Q: What is the target, and where does the binder sit?

A: It is the proteolytic subunit of the ATP-dependent Clp protease from Streptacidiphilus. The site combines helices and neighboring loops, with both greasy and charged side chains. All structures and binding effects here are predictions, however plausible, and none is measured.

Q: The target sequence is: MPTDRLRDPFREQLLEQRVVTLTGPLDDTACAEAAAELLHLDRADPGRELSLYLNSSGGALTPLLGLVDVVRSLACPVQTVCLGHAERTAAVLLAVGTPGRRVVMPQARLLLAHPSPETEPDGHPLAAEELMHHADSWERRLRAVEALLAEVTGTSVERVRHDLEHGLAMGAEQAVGYGLADTIGRRPPNG

The starting minibinder, our first template, is: MDENSKAWAELYQRIGRTIGEQNPEFKEEVEKVLKEIEEMDDPFEIRRKIMKLLKKYREKKKKKQ

A model of the two together, with the target as the first chain:
């Protein structure tokens, strides 16, 4: 339920500190709520950094691309932080953070792989022509993700396509080396 | 093998079947492609093969307009 995110007192405290969190599946609801939160924070103080904390296995292409558009439209710098994991579409969100502000925590796990398949709208069977249109749109969006990842990582489109198709698991150092992030975050002090 | 790659392949196979069911002029070609796919293990090859079928269908529809 969308209101469950608003009832979490720790999440509200993080929002007061300009931190938006995405934990769990990146479905339409989660991405729409995050987009609204990002837009609100950006309007409230457009010169001040905001942060997007990620701990997610990802979701489908359409909610992702909508959220990417929002992130890239913000006036403020966007720090992205991968906490436990950022897989598939969540790895894309990590990589589209403001250059120099993309962070992976030391124990984070990342996976480049194909996103979840799109689901049919409303659950109704679609006519062949509509399915054809959706398939064309899905392929265009997948190519756009490949191009976007190549752009933000500096990796060739051919390499990105290969890695998405075959699955590429990475720890924090490999993710920085690939260009998904810029730095490995500081661990909490040990006593 | 990545779980999502298999799910994409299954989705595209359903699209191919729907096209054959709704378009008798394509039914024979769709059945041939789906039978060839039964011998395939690679979800990327399966998806690409359906994509080629969709392209042919789109081109025939474009010419009829």

What happens with binder edits asparagine 4 to histidine, phenylalanine 44 to histidine, arginine 47 to leucine and arginine 58 to glutamine?

A: Predicted binding is far weaker, with no reliable pose. In the template, Asn4 hydrogen-bonds to the target's loop backbone, Phe44 rests on target Glu165, and Arg47 and Arg58 form salt bridges with target Glu139 and Asp136. Removing positive charge opposite these acids is a likely cost.

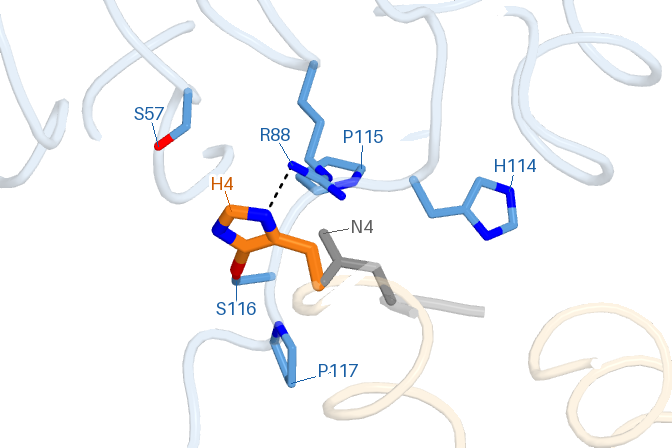
Asparagine 4 to histidine near target Arg88, His114 and Pro115, with the old side chain gray, the new one orange and target residues blue. Throughout, dashed lines are the polar contacts of just the one model drawn; the text goes by what most predictions agree on, which may be fewer bonds.

Q: What about asparagine 23 to tyrosine with phenylalanine 44 to methionine?

A: Computed binding goes down sharply. Asn23 only grazes target Ala128, so tyrosine may crowd that spot, while methionine replaces the ring against target Glu165. Without a trustworthy pose, the cause stays open.

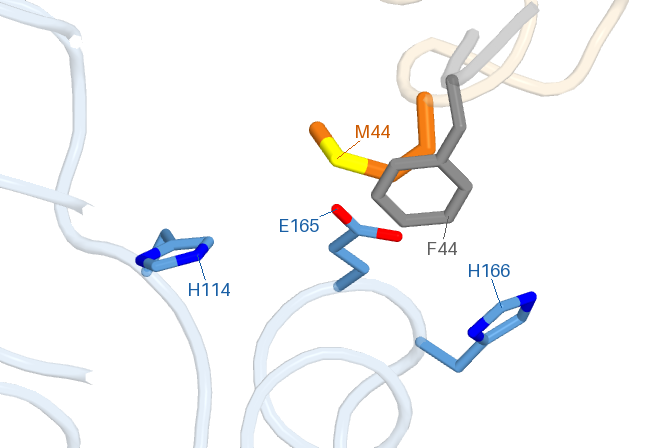
Phenylalanine 44 to methionine near target His114, Glu165 and His166.

Q: And isoleucine 15 to methionine with arginine 47 to glycine?

A: The pair is predicted to be very harmful, and no placement is dependable. Ile15 fits against target Leu131 and Trp138, a greasy patch that may suit a branched side chain. Glycine cannot bridge to target Glu139 and tends to loosen helices.

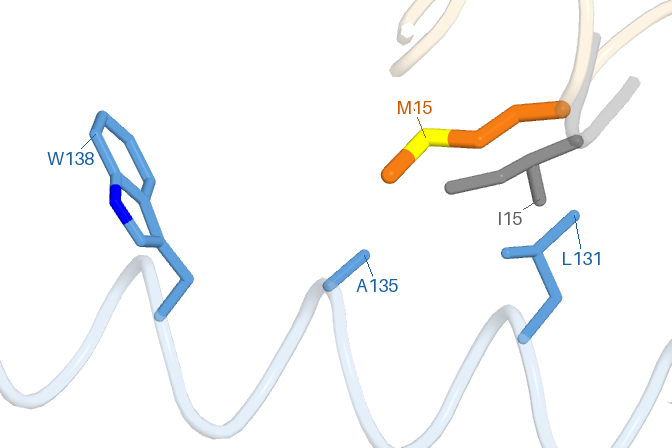
Isoleucine 15 to methionine beside target Leu131, Ala135 and Trp138.

Q: How does asparagine 4 to serine with serine 5 to alanine fare?

A: Predicted binding is about unchanged, and the template stays. Ser4 gives up asparagine's packing but still hydrogen-bonds to the backbone of target His114 and Pro115, adding Ser116. A small polar group seems sufficient there, and Ser5 has little contact to lose.

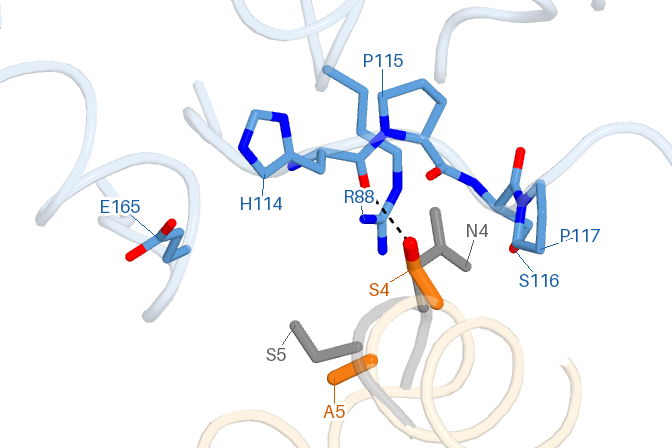
Asparagine 4 to serine and serine 5 to alanine near target His114, Pro115, Ser116 and Glu165.

Q: And asparagine 4 to serine with lysine 61 to glutamate?

A: This mutant is expected to hurt binding, and its pose is uncertain. Lys61 pairs with target Glu129, which glutamate would repel. Since the previous mutant tolerates Ser4, the charge reversal is the likelier cause.

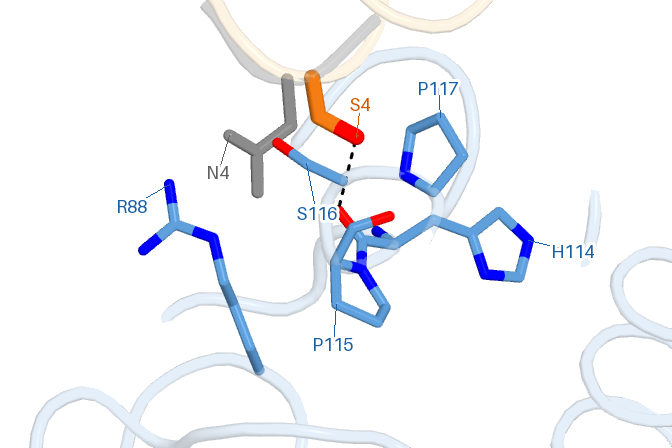
Asparagine 4 to serine near target Arg88, His114 and Pro115.

Q: What of leucine 54 to tyrosine with lysine 61 to glutamate?

A: Computed binding drops steeply, leaving no convincing pose. Leu54 lies against target Met132, where a larger, more polar ring may fit poorly, compounding the charge reversal near target Glu129.

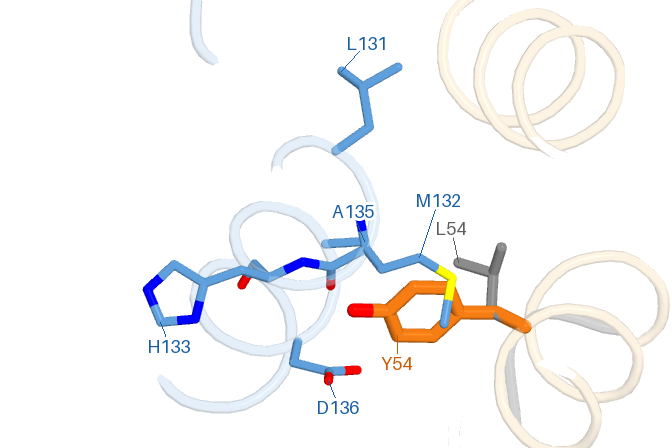
Leucine 54 to tyrosine, overlaid on the template's pose, near target Met132, Ala135 and Asp136.

Q: What do methionine 1 to proline and lysine 55 to alanine do?

A: Predicted binding is stronger, and this mutant becomes the template. Met1 has no lasting target contact, whereas Pro1 brushes target Glu165 and His166. Binder Asp2 gains a backbone hydrogen bond with Glu165 and packs against His166. Proline may steady the tip, although Ala55, away from the target, could also contribute.

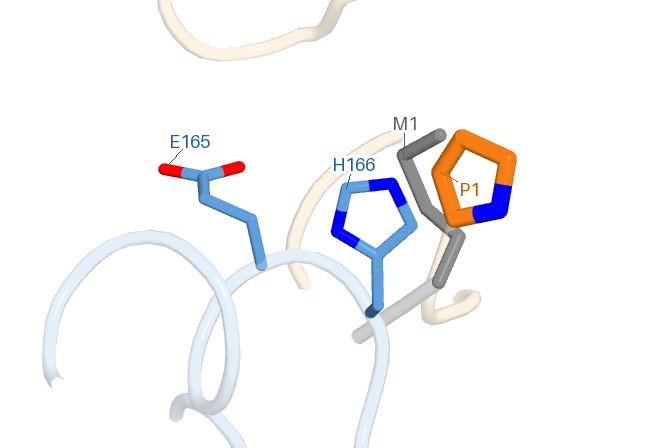
Methionine 1 to proline near target Glu165 and His166, with the old binder overlaid on the new pose.

Q: And lysine 27 to arginine with lysine 35 to alanine?

A: They are predicted to be harmful. Both positions lie in the binder's second helix, without steady target contact before or after. Binder Asp2 slips off target His166, but the contacts offer no direct explanation.

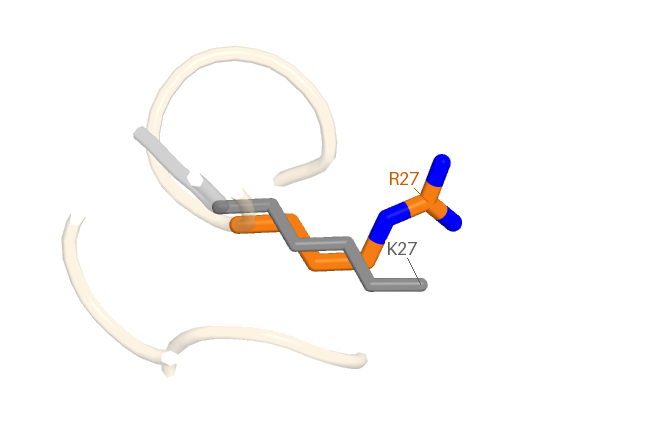
Lysine 27 to arginine, with no target residue near enough to show.

Q: What about aspartate 2 to glutamate, glutamate 3 to proline, serine 5 to alanine and arginine 58 to lysine?

A: Computed binding goes down. Glu2 loses aspartate's salt bridge to target Arg88 and its hold on Glu165 and His166, while Ala5 loses serine's hydrogen bonds to the same region. Position 3 stays clear of the target, and Lys58 preserves arginine's contacts, so the trouble probably lies at the tip.

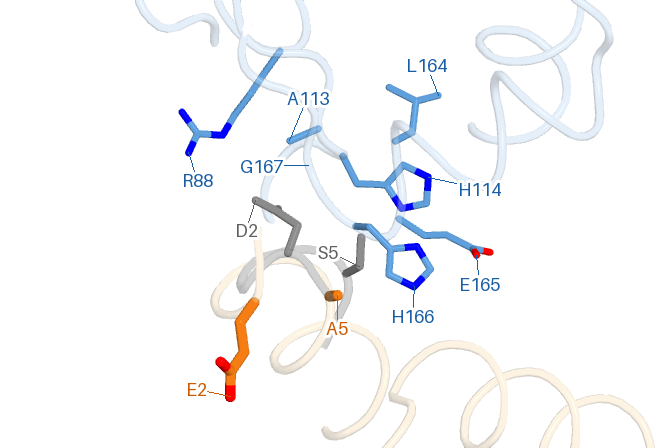
Aspartate 2 to glutamate and serine 5 to alanine near target Arg88, His114, Glu165 and His166.

Q: And proline 1 to serine with asparagine 4 to serine?

A: Predicted binding is weaker. Ser4 keeps its hydrogen bond to target His114, but Ser1 makes no steady contact, and binder Asp2 lets go of target Glu165 and His166. That fits the idea that proline organizes the tip.

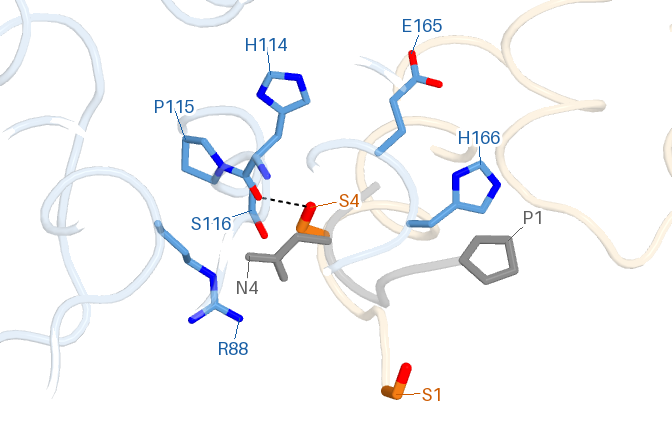
Proline 1 to serine and asparagine 4 to serine near target His114, Glu165 and His166.

Q: How about leucine 11 to phenylalanine with threonine 18 to isoleucine?

A: These are expected to hurt badly, and no reliable pose emerges. Leu11 contacts target Trp138, and Thr18 contacts target Leu131. Both replacements are bigger and may overfill a snug surface.

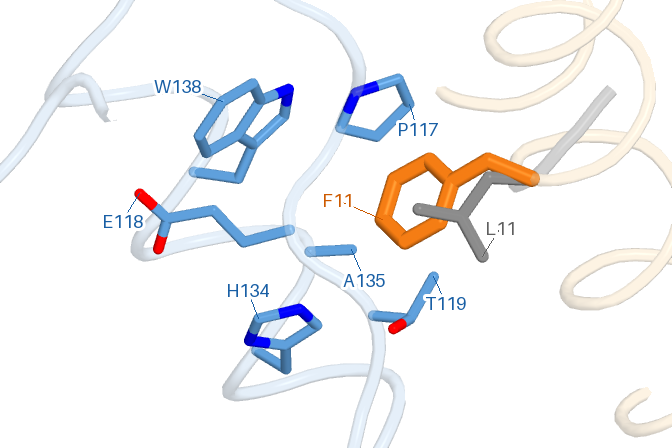
Leucine 11 to phenylalanine near target Pro117, His134 and Trp138.

Q: And aspartate 2 to leucine, proline 43 to tyrosine, phenylalanine 44 to tryptophan and tyrosine 57 to tryptophan?

A: Computed binding falls a long way, with the placement unresolved. Leucine cannot pair with target Arg88. The other edits add bulk near target Glu165, Arg161 and Met132, so crowding is also plausible.

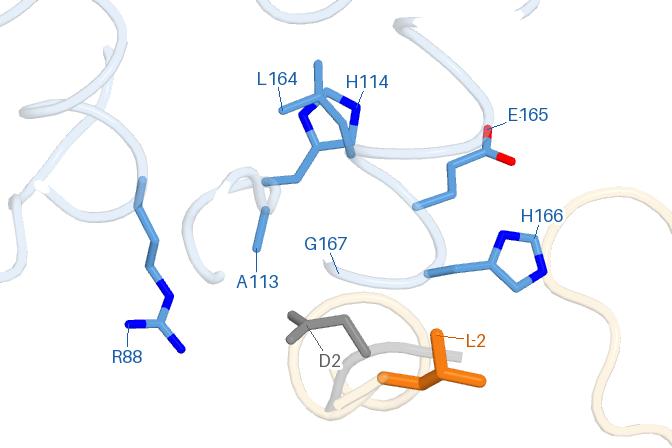
Aspartate 2 to leucine near target Arg88, Glu165 and His166.

Q: What happens with phenylalanine 44 to valine and methionine 51 to leucine?

A: The pair is predicted to be helpful and carries forward as the template. Val44 keeps target Glu165 but loses Arg161, and Leu51 keeps target Glu139 but loses Ala135 and Asp136. Meanwhile binder Tyr12 and Ile19 settle against target Ala135 and Met132. Smaller side chains may let the first helix seat better.

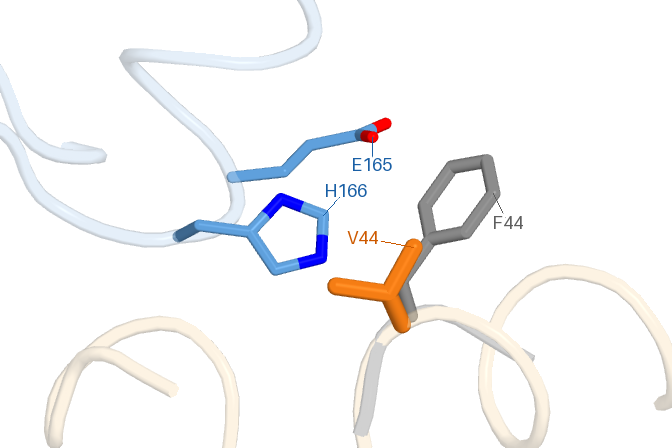
Phenylalanine 44 to valine near target Glu165 and His166, with the old binder overlaid on the new pose.

Q: And glutamate 3 to leucine with arginine 47 to lysine?

A: They are predicted to be harmless, with no clear gain, so the template stands. Position 3 remains out of contact. Lys47 loses arginine's bridge to target Glu165 but keeps the one to Glu139, suggesting that either positive side chain serves.

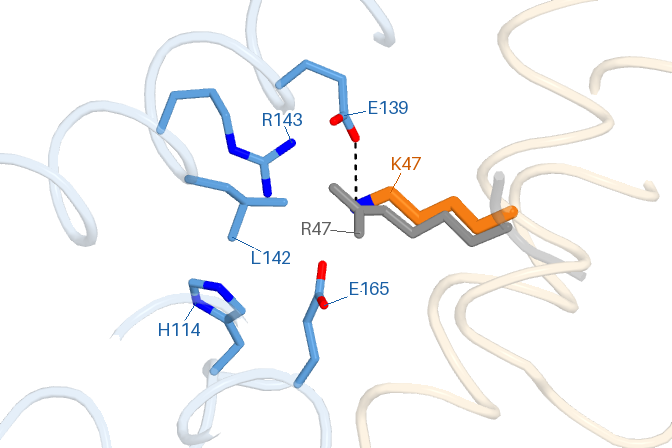
Arginine 47 to lysine near target Glu139, Arg143 and Glu165.

Q: What about asparagine 4 to serine, glycine 16 to alanine, valine 44 to tyrosine and lysine 60 to methionine?

A: Computed binding goes up, making this the template. Tyr44 packs against target Arg161 as well as Glu165, and binder Asp2 regains its backbone bond with Glu165. Ser4 packs less but still bonds to target His114. Positions 16 and 60 stay off the target, though alanine may stiffen the helix. No edit can be credited alone.

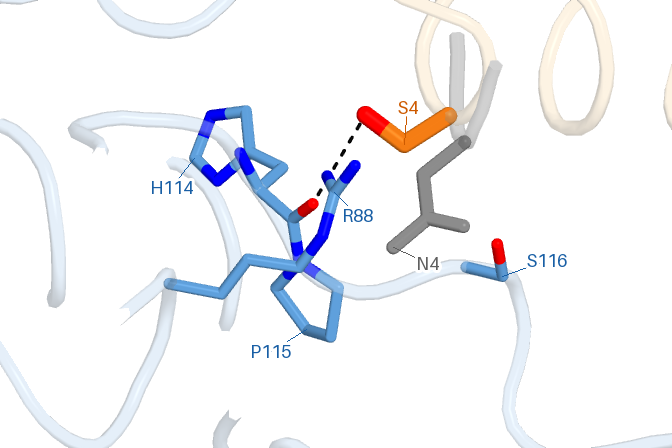
Asparagine 4 to serine near target His114, Pro115 and Ser116.

Q: And tyrosine 44 to glutamate with arginine 58 to valine?

A: Predicted binding is much weaker. Glu44 loses target Arg161 and puts negative charge beside Glu165. Val58 loses the salt bridge to target Asp136 and hardly reaches Met132. Both changes seem ill suited to this acidic surface.

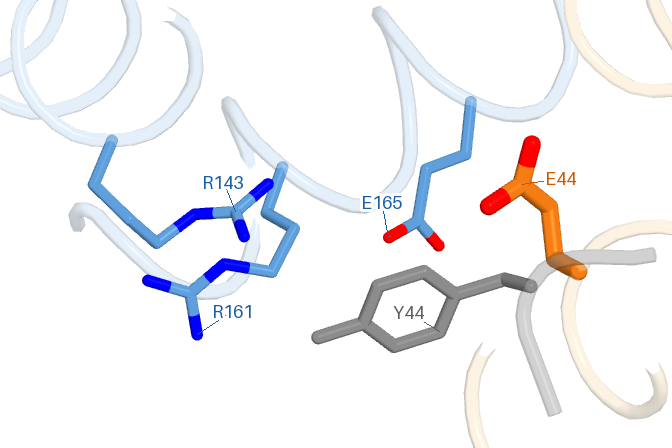
Tyrosine 44 to glutamate near target Arg143, Arg161 and Glu165.

Q: Which design comes out best?

A: The template carrying Pro1, Ser4, Ala16, Tyr44, Leu51, Ala55 and Met60, with a confident modelled interface and far stronger predicted binding than the start.

Its sequence is: PDESSKAWAELYQRIARTIGEQNPEFKEEVEKVLKEIEEMDDPYEIRRKILKLLAKYREMKKKKQ

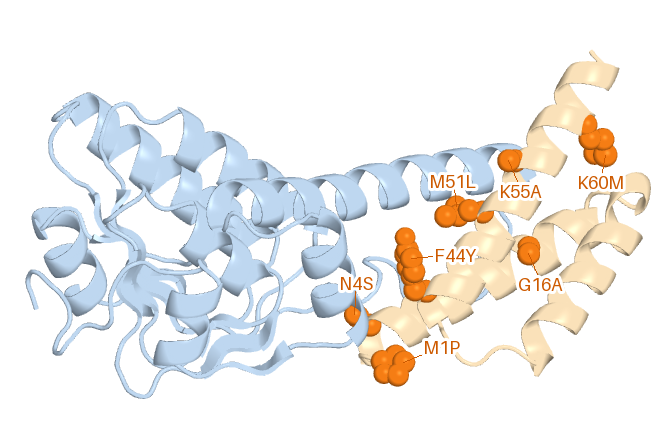
The final complex, with the target pale blue, the binder pale orange and side chains that differ from the start as orange spheres.

Q: What does this target want from a binder?

A: The predictions favor a tip with Pro1, Asp2 facing target Arg88, and small polar residues at 4 and 5. Along the first helix, binder Trp8, Leu11, Tyr12, Ile15 and Ile19 cover the surface around target Pro117, Trp138, Leu131 and Met132, with Tyr12 also hydrogen-bonding to Glu139.

On the third helix, they favor positive side chains at 47 and 58, facing target Glu139 and Asp136, leucines at 51 and 54, and Tyr57 against target Met132. Valine and tyrosine at 44 both appear in improved mutants.

They disfavor acids at 44 or 61, replacing Asp2, and extra bulk at 11, 18 or 54. Since every mutant combines edits, these preferences for individual positions remain inferences.